Shaping a minibinder against leukemia inhibitory factor

The starting design is a 63-residue minibinder that rests three helices and a loop against leukemia inhibitory factor. All structures and outcomes here come from computation, so they are plausible predictions that no measurement has checked.

Target: MCHDVRPCKHHVFDQVRCLVSRLNMSASGLFETYLQSQGPPFTEKNLDVFCEPDHAFPPFVSRASEKKEIVINLYKIFVFFNASLDNITKDQEILHSDKEDLLRRLRNTTNNTGGLLANLTCLLCSEYKVDHVDVTYGNSSSTNNFEKKRQGCQILRKYKNVISHAAQALGHCHHKQT

Starting binder: MRRRRSFSLTGTSSTTSLLFALLNIDHIRRILSEAANWGPEDFPDAKRYLRDLLEEAERRRRR

Here is the predicted structure of the unmutated complex.
Amino acid sequence: MCHDVRPCKHHVFDQVRCLVSRLNMSASGLFETYLQSQGPPFTEKNLDVFCEPDHAFPPFVSRASEKKEIVINLYKIFVFFNASLDNITKDQEILHSDKEDLLRRLRNTTNNTGGLLANLTCLLCSEYKVDHVDVTYGNSSSTNNFEKKRQGCQILRKYKNVISHAAQALGHCHHKQT
Amino acid sequence: MRRRRSFSLTGTSSTTSLLFALLNIDHIRRILSEAANWGPEDFPDAKRYLRDLLEEAERRRRR
């Protein structure tokens, strides 16, 4: 976890708050674009049948009262999301190579999730002096196209929910240019 | 003495999807009847998924 960690950027916790806010603002659009791109049976009416998160996915606890605990909980789930989003993006590049808006949204979210994870790692290693956190890495790709689409739907639905609760827990990002 | 029955919901699908199916068996049957209208590449695997989900839900309801 803490091997080769660089010094934290200025106001790194506020940067986490603002990255989470940015990811939260784009999460619904990504999910809607994803569903539209897969097509039936992946529709709003069928989400509870096809896209409910797997119990094997790491839980997210949003009601921590201490900043350190919030950061630990975010780190645990975002290790999973970072790996899972990479796999989803690779699957979708094969399945939907011509859907430029979908692929752009996936790549942007994956990149921003990687940046968020780097800031969380810096907080844990350098500011909170936490050098180990037990984590579950994301799942590998499925073997058939339907399950690749369904796994992506499950993960992006959980991602949308988690990022919304994370934004609520961290509070509003204050932009200087308001 | 009270007997406790344990459920394992992890064998064929996510626990939440199976819980939904247990409460909505007729809805799952309607979705399955529409499966022929889905993309041909996904139809066999999607149908298998729904059929497995429905069979597990019906088995648990009837036992």

The binder's Phe20, Ile28, Ile31, Tyr49 and Leu50 gather around target Val49 and Phe50, while its third helix also covers target Phe146. Below, residues belong to the binder unless marked as the target's. Each variant is compared with its parent, the best design so far.

Q: Asp42 packs against target Phe146 and forms a salt bridge with target Lys149, Asp45 meets target Asn144 and Phe146, and Leu53 grazes target Val49. What does D42S+D45N+L53Y do in helix 3?

A: Computed binding goes down sharply, and no reliable pose emerges. Losing the salt bridge may contribute, but the mutations cannot be separated.

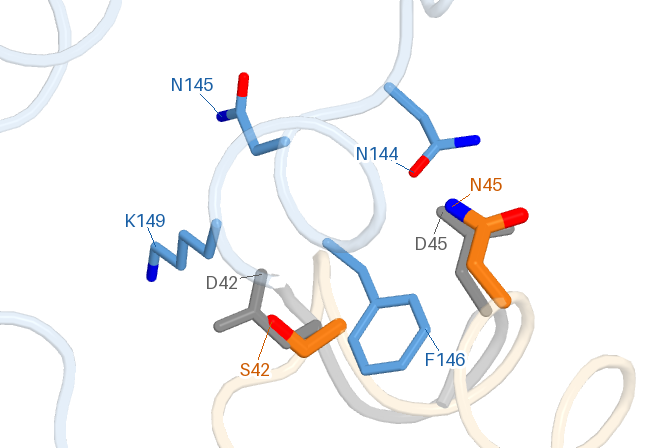
D42S+D45N near target Asn144, Asn145, Phe146 and Lys149, with old side chains gray, new ones orange and target residues blue. Each close-up shows one of several predicted models, with close polar atoms joined by dashes; the text counts only contacts that most of the models share.

Q: Leu50, in helix 3, lies against target Phe50. How does L50Y fare?

A: It ranks far worse, with no dependable placement on the target. Tyrosine is probably too bulky or polar for this hydrophobic contact.

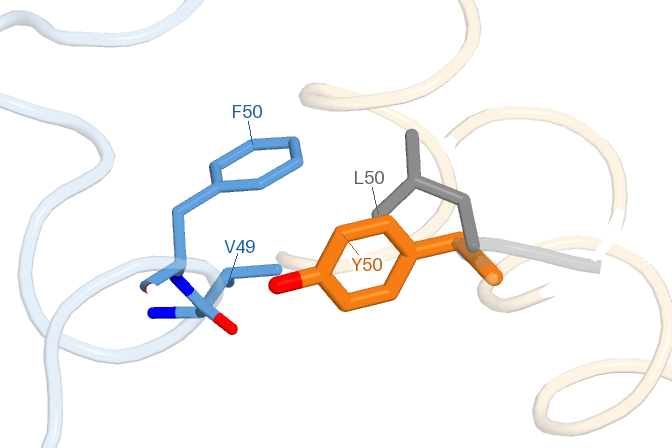
L50Y laid onto the parent's pose, beside target Val49 and Phe50.

Q: Ile28 in helix 2 contacts target Val49, which Leu53 brushes, and Leu50 meets target Phe50. What about I28L+L50F+L53A?

A: The variant is predicted to bind much more weakly, and its pose is uncertain. All the replacements are nonpolar, suggesting that shape matters as well as hydrophobicity.

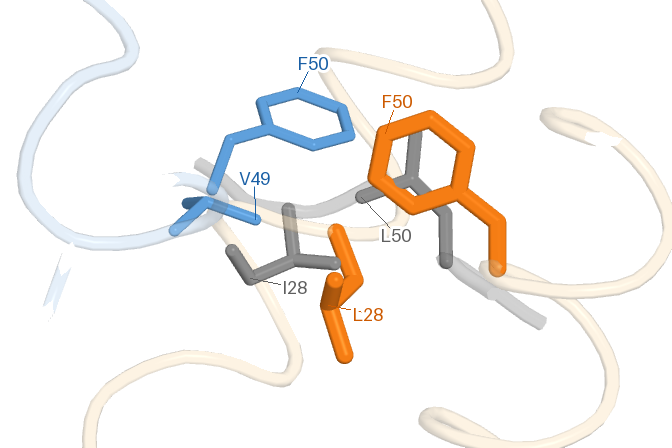
I28L+L50F beside target Val49 and Phe50.

Q: The loop residue Trp38 rests on target Pro40 and Pro41. What follows from W38F?

A: Computed binding is about the same, so the parent stays. The smaller ring keeps target Pro41, which may suffice here, although the pose shifts and Thr15 stops packing against target His55.

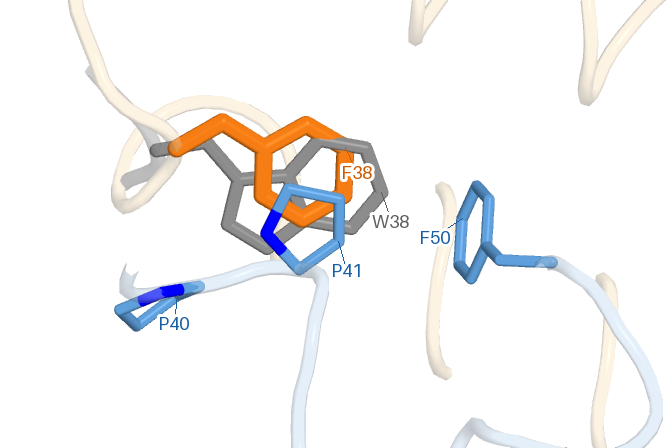
W38F with target Pro40, Pro41 and Phe50.

Q: In helix 1, Ser14 meets target Asp54 and Ser17 skims target Asp48, Val49 and Glu52. Tyr49 nestles among target Val49, Phe50, Phe146 and Arg150, hydrogen-bonding to that arginine and the valine's backbone. How does S14H+S17N+Y49I compare?

A: It ranks far worse and lacks a credible pose. Isoleucine has neither tyrosine's ring nor its hydroxyl, making Y49I a plausible but unproven cause.

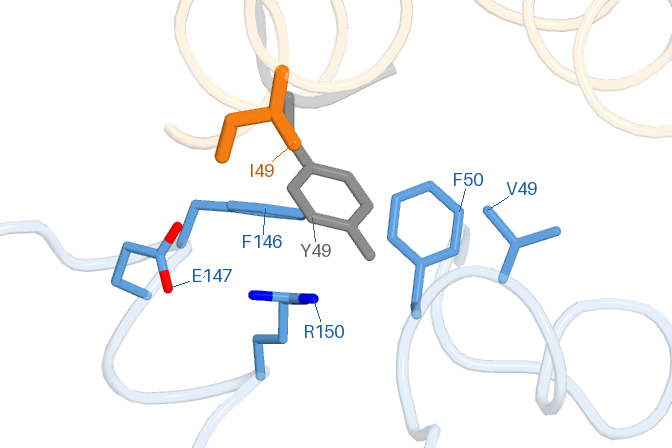
Y49I among target Val49, Phe50, Phe146, Glu147 and Arg150.

Q: Thr15 in helix 1 hydrogen-bonds to target His55, Ile28 touches target Val49, and Asp45 touches target Asn144 and Phe146. What does T15S+I28W+D45V do?

A: Computed binding falls steeply, leaving the pose unresolved. Crowding by tryptophan or loss of the aspartate could be responsible.

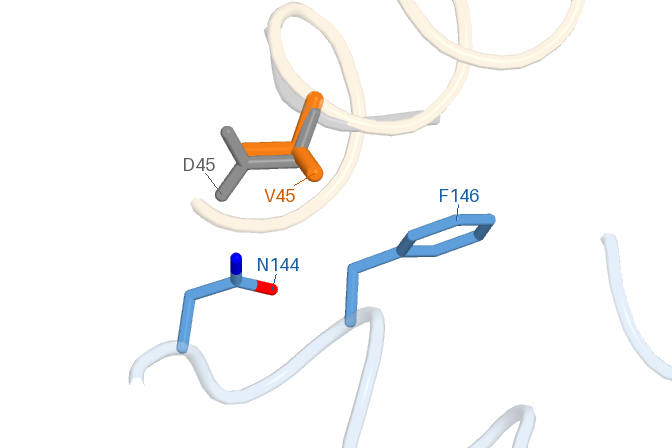
D45V beside target Asn144 and Phe146.

Q: Thr10, in a loop, has no lasting contact, Thr15 bonds to target His55, and Ala46 in helix 3 sits against target Phe146. What about T10N+T15R+A46G?

A: This variant ranks better and becomes the parent. In a shifted pose, Asn10 remains free, Arg15 only grazes target His55, and Gly46 hardly reaches target Phe146. These lighter contacts do not explain the gain.

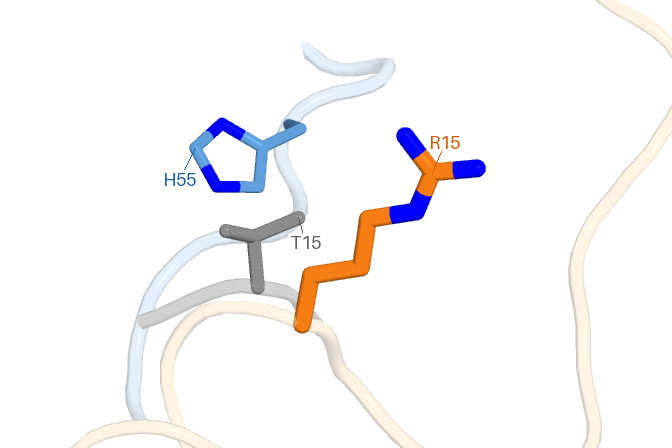
T15R beside target His55.

Q: Trp38 now touches target Phe50 as well as target Pro40 and Pro41. What does W38F do in this parent?

A: It is predicted to bind far more weakly, with no trustworthy pose. The larger ring may matter more now that it reaches target Phe50. A mutation tolerated in one parent can be costly in another.

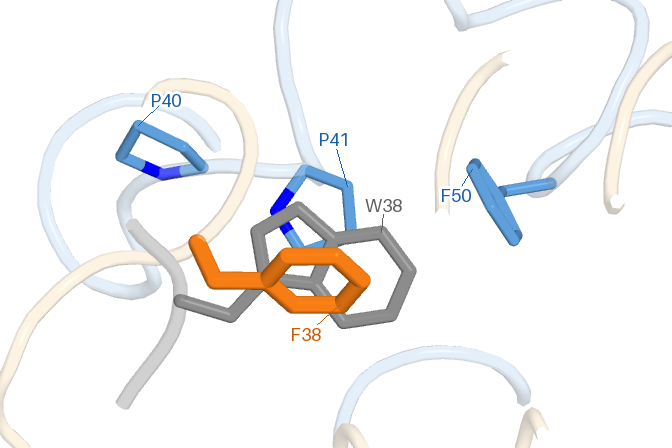
W38F near target Pro40, Pro41 and Phe50.

Q: In the opening loop, Arg5 brushes target Asn139 and Phe7 lies on target Ala56. Ile31 in helix 2 spans target Asn46, Val49 and Phe50. How does R5M+F7T+I31T fare?

A: Computed binding goes down. The pose shifts, Met5 and Thr7 make no stable contact, and Thr31 retains only target Phe50. Reduced hydrophobic packing is a likely reason.

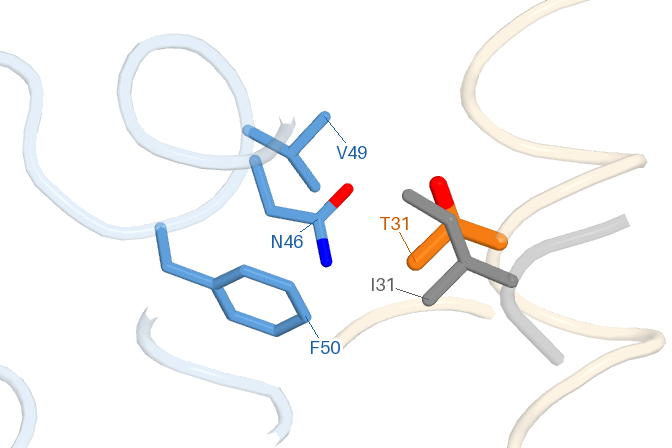
I31T with target Asn46, Val49 and Phe50.

Q: Phe7 meets target Ala56, Leu19 in helix 1 has no regular partner, and Trp38 covers target Pro40, Pro41 and Phe50. What follows from F7Y+L19W+W38F?

A: It ranks worse. The binder shifts and Thr16 gains a hydrogen bond to target His55, but Tyr7 and Trp19 find no steady hold, and Phe38 keeps only target Pro41. The lost packing probably outweighs the new bond.

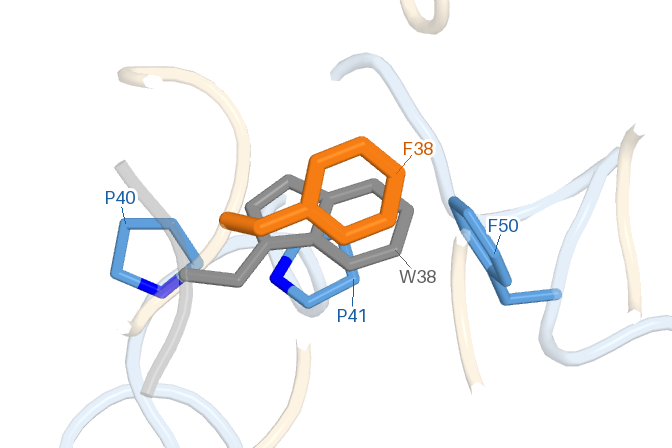
W38F alongside target Pro40, Pro41 and Phe50.

Q: Phe7 touches target Ala56, Ser14 now lacks a stable contact, and Leu50 touches target Phe50. What does F7L+S14G+L50F do?

A: Much weaker binding is predicted, without a convincing pose. Every aromatic replacement of Leu50 has accompanied a large loss, suggesting limited room, though glycine could also destabilize helix 1.

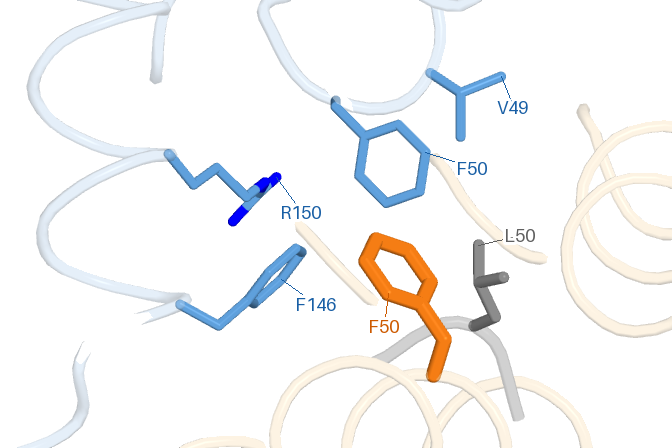
L50F among target Val49, Phe50, Phe146 and Arg150.

Q: Arg4, in the opening loop, has no consistent target contact. How does R4Y compare?

A: The ranking is essentially unchanged, and the parent is kept. Although the pose shifts, Tyr4 finds no partner either, which may be why it matters little.

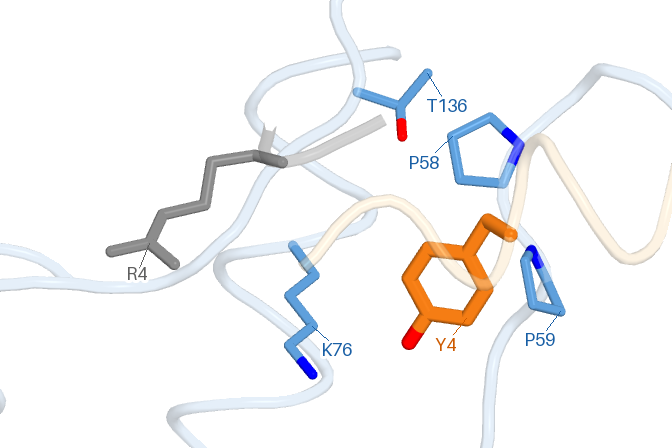
R4Y with the parent laid onto the new pose, showing target Pro58, Pro59, Lys76 and Thr136.

Q: Arg15 grazes target His55, Ile31 spans target Asn46, Val49 and Phe50, and Asp42 pairs with target Lys149 beside target Phe146. What about R15Q+I31L+D42Y?

A: Computed binding drops a long way. In the shifted pose, Gln15 is unengaged, Leu31 meets target Pro41 and Phe50, and Tyr42 moves to target Pro40. The salt bridge and Tyr49's bond to the target Val49 backbone both disappear, probably loosening the central interface.

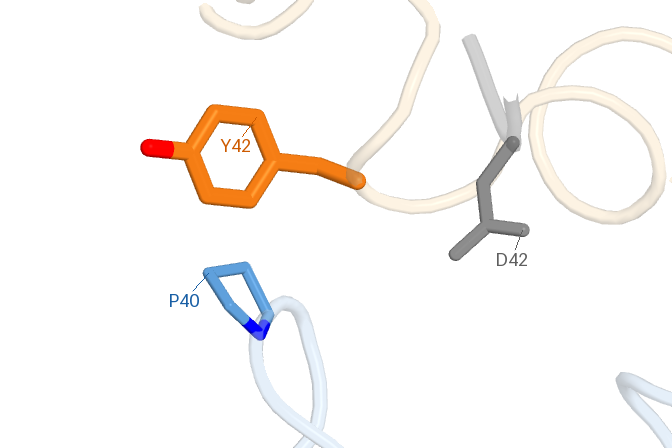
D42Y near target Pro40, with the parent laid onto the new pose.

Q: Gly11 in the loop and Leu19 and Leu22 in helix 1 all lack steady contacts. What does G11L+L19W+L22R do?

A: The variant is predicted to bind more tightly and becomes the parent. The pose adjusts, with Leu11 brushing target Asp54, Trp19 lying against target Glu52, and Arg22 still free. Tryptophan's broad face may help, but it made no such contact in F7Y+L19W+W38F and cannot take sole credit.

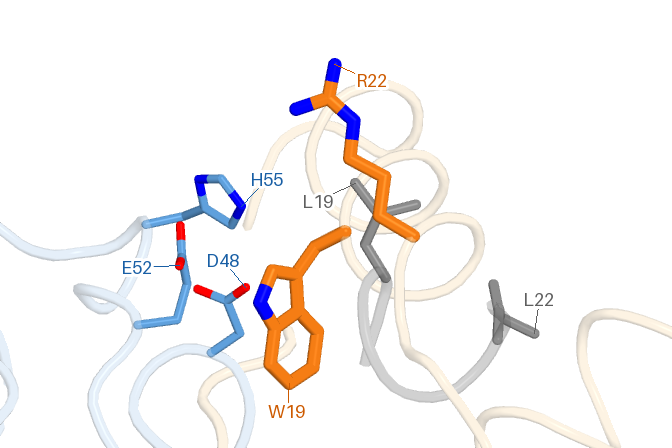
L19W+L22R near target Asp48, Glu52 and His55.

Q: Glu34, in helix 2, lightly touches target Lys45. How does E34Y fare?

A: It ranks far worse. The binder adopts a different pose, where Tyr34 hydrogen-bonds to target Asp86 and packs against target Thr110 and Asn111. These contacts apparently cannot replace the original arrangement.

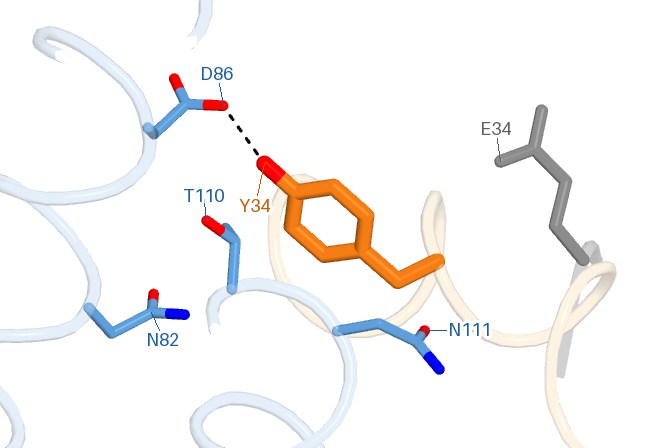
E34Y with the parent laid onto the new pose, showing target Asn82, Asp86, Thr110 and Asn111.

Q: Glu41, in helix 3, forms a salt bridge with target Lys149. What follows from E41R?

A: Computed binding goes up, and the mutation is kept. Arg41 only skims target Asn145, but the pose shifts and Arg22 gains a salt bridge with target Glu52. The benefit may therefore arise away from the mutated site.

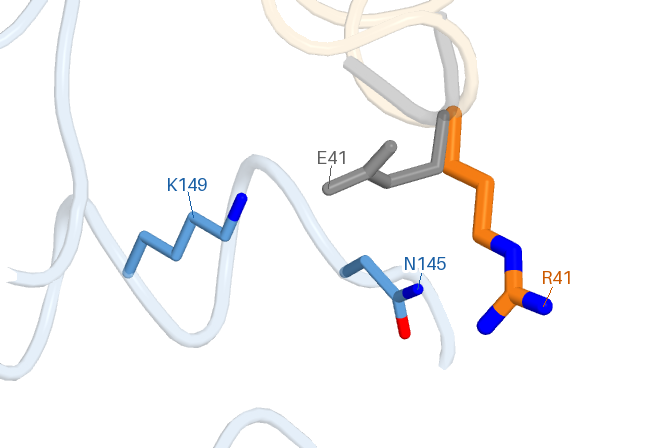
E41R beside target Asn145 and Lys149.

Q: Asn37 in helix 2 grazes target Pro40, Asp45 rests on target Asn144 and Phe146, and Leu53 brushes target Val49. What about N37G+D45N+L53G?

A: It is predicted to bind much more weakly, and no clear pose forms. The glycines may destabilize their helices, or Asp45's charge may matter.

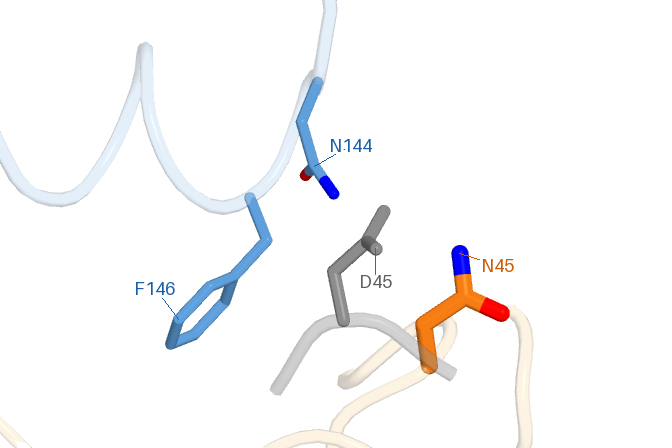
D45N beside target Asn144 and Phe146.

The best design carries T10N+G11L+T15R+L19W+L22R+E41R+A46G. It ranks far better than the start and has a confidently predicted interface.

Final binder: MRRRRSFSLNLTSSRTSLWFARLNIDHIRRILSEAANWGPRDFPDGKRYLRDLLEEAERRRRR

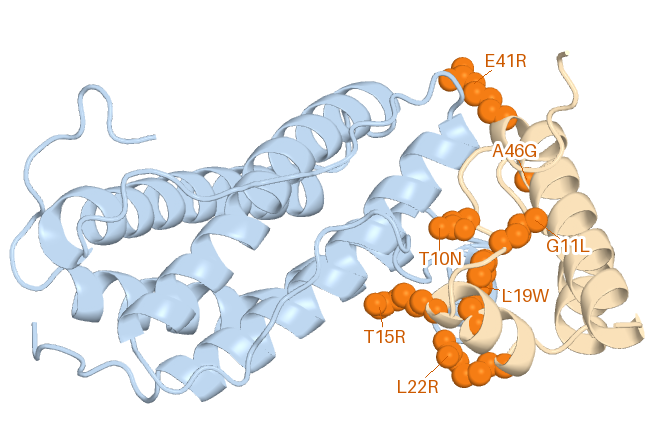
The whole final complex, with the target pale blue, the binder pale orange and side chains that differ from the start as orange spheres.

The predictions favor aliphatic side chains around target Val49 and Phe50, supplied by Leu23, Ile28, Ile31 and Leu50. Tyr49 links this patch to target Phe146 and Arg150 while hydrogen-bonding to the target Val49 backbone. Beside that core, they favor the large ring of Trp38 on target Pro40 and Pro41, acidic Asp42 at target Lys149, and Asp45 against target Asn144 and Phe146. Of these binder positions, only Leu50 and Trp38 were mutated alone.

At the rim, the favored design sets aromatic Trp19 and basic Arg22 against target Glu52, with Trp19 also bonding to the target Asp48 backbone. His27 hydrogen-bonds to target Asn46, Asn10 and Arg15 meet target His55, and arginine is preferred to glutamate at binder position 41. The predictions argue against aromatic residues at binder position 50, tyrosine at 34, a smaller ring at 38, and combinations that remove Asp42, Asp45 or Tyr49.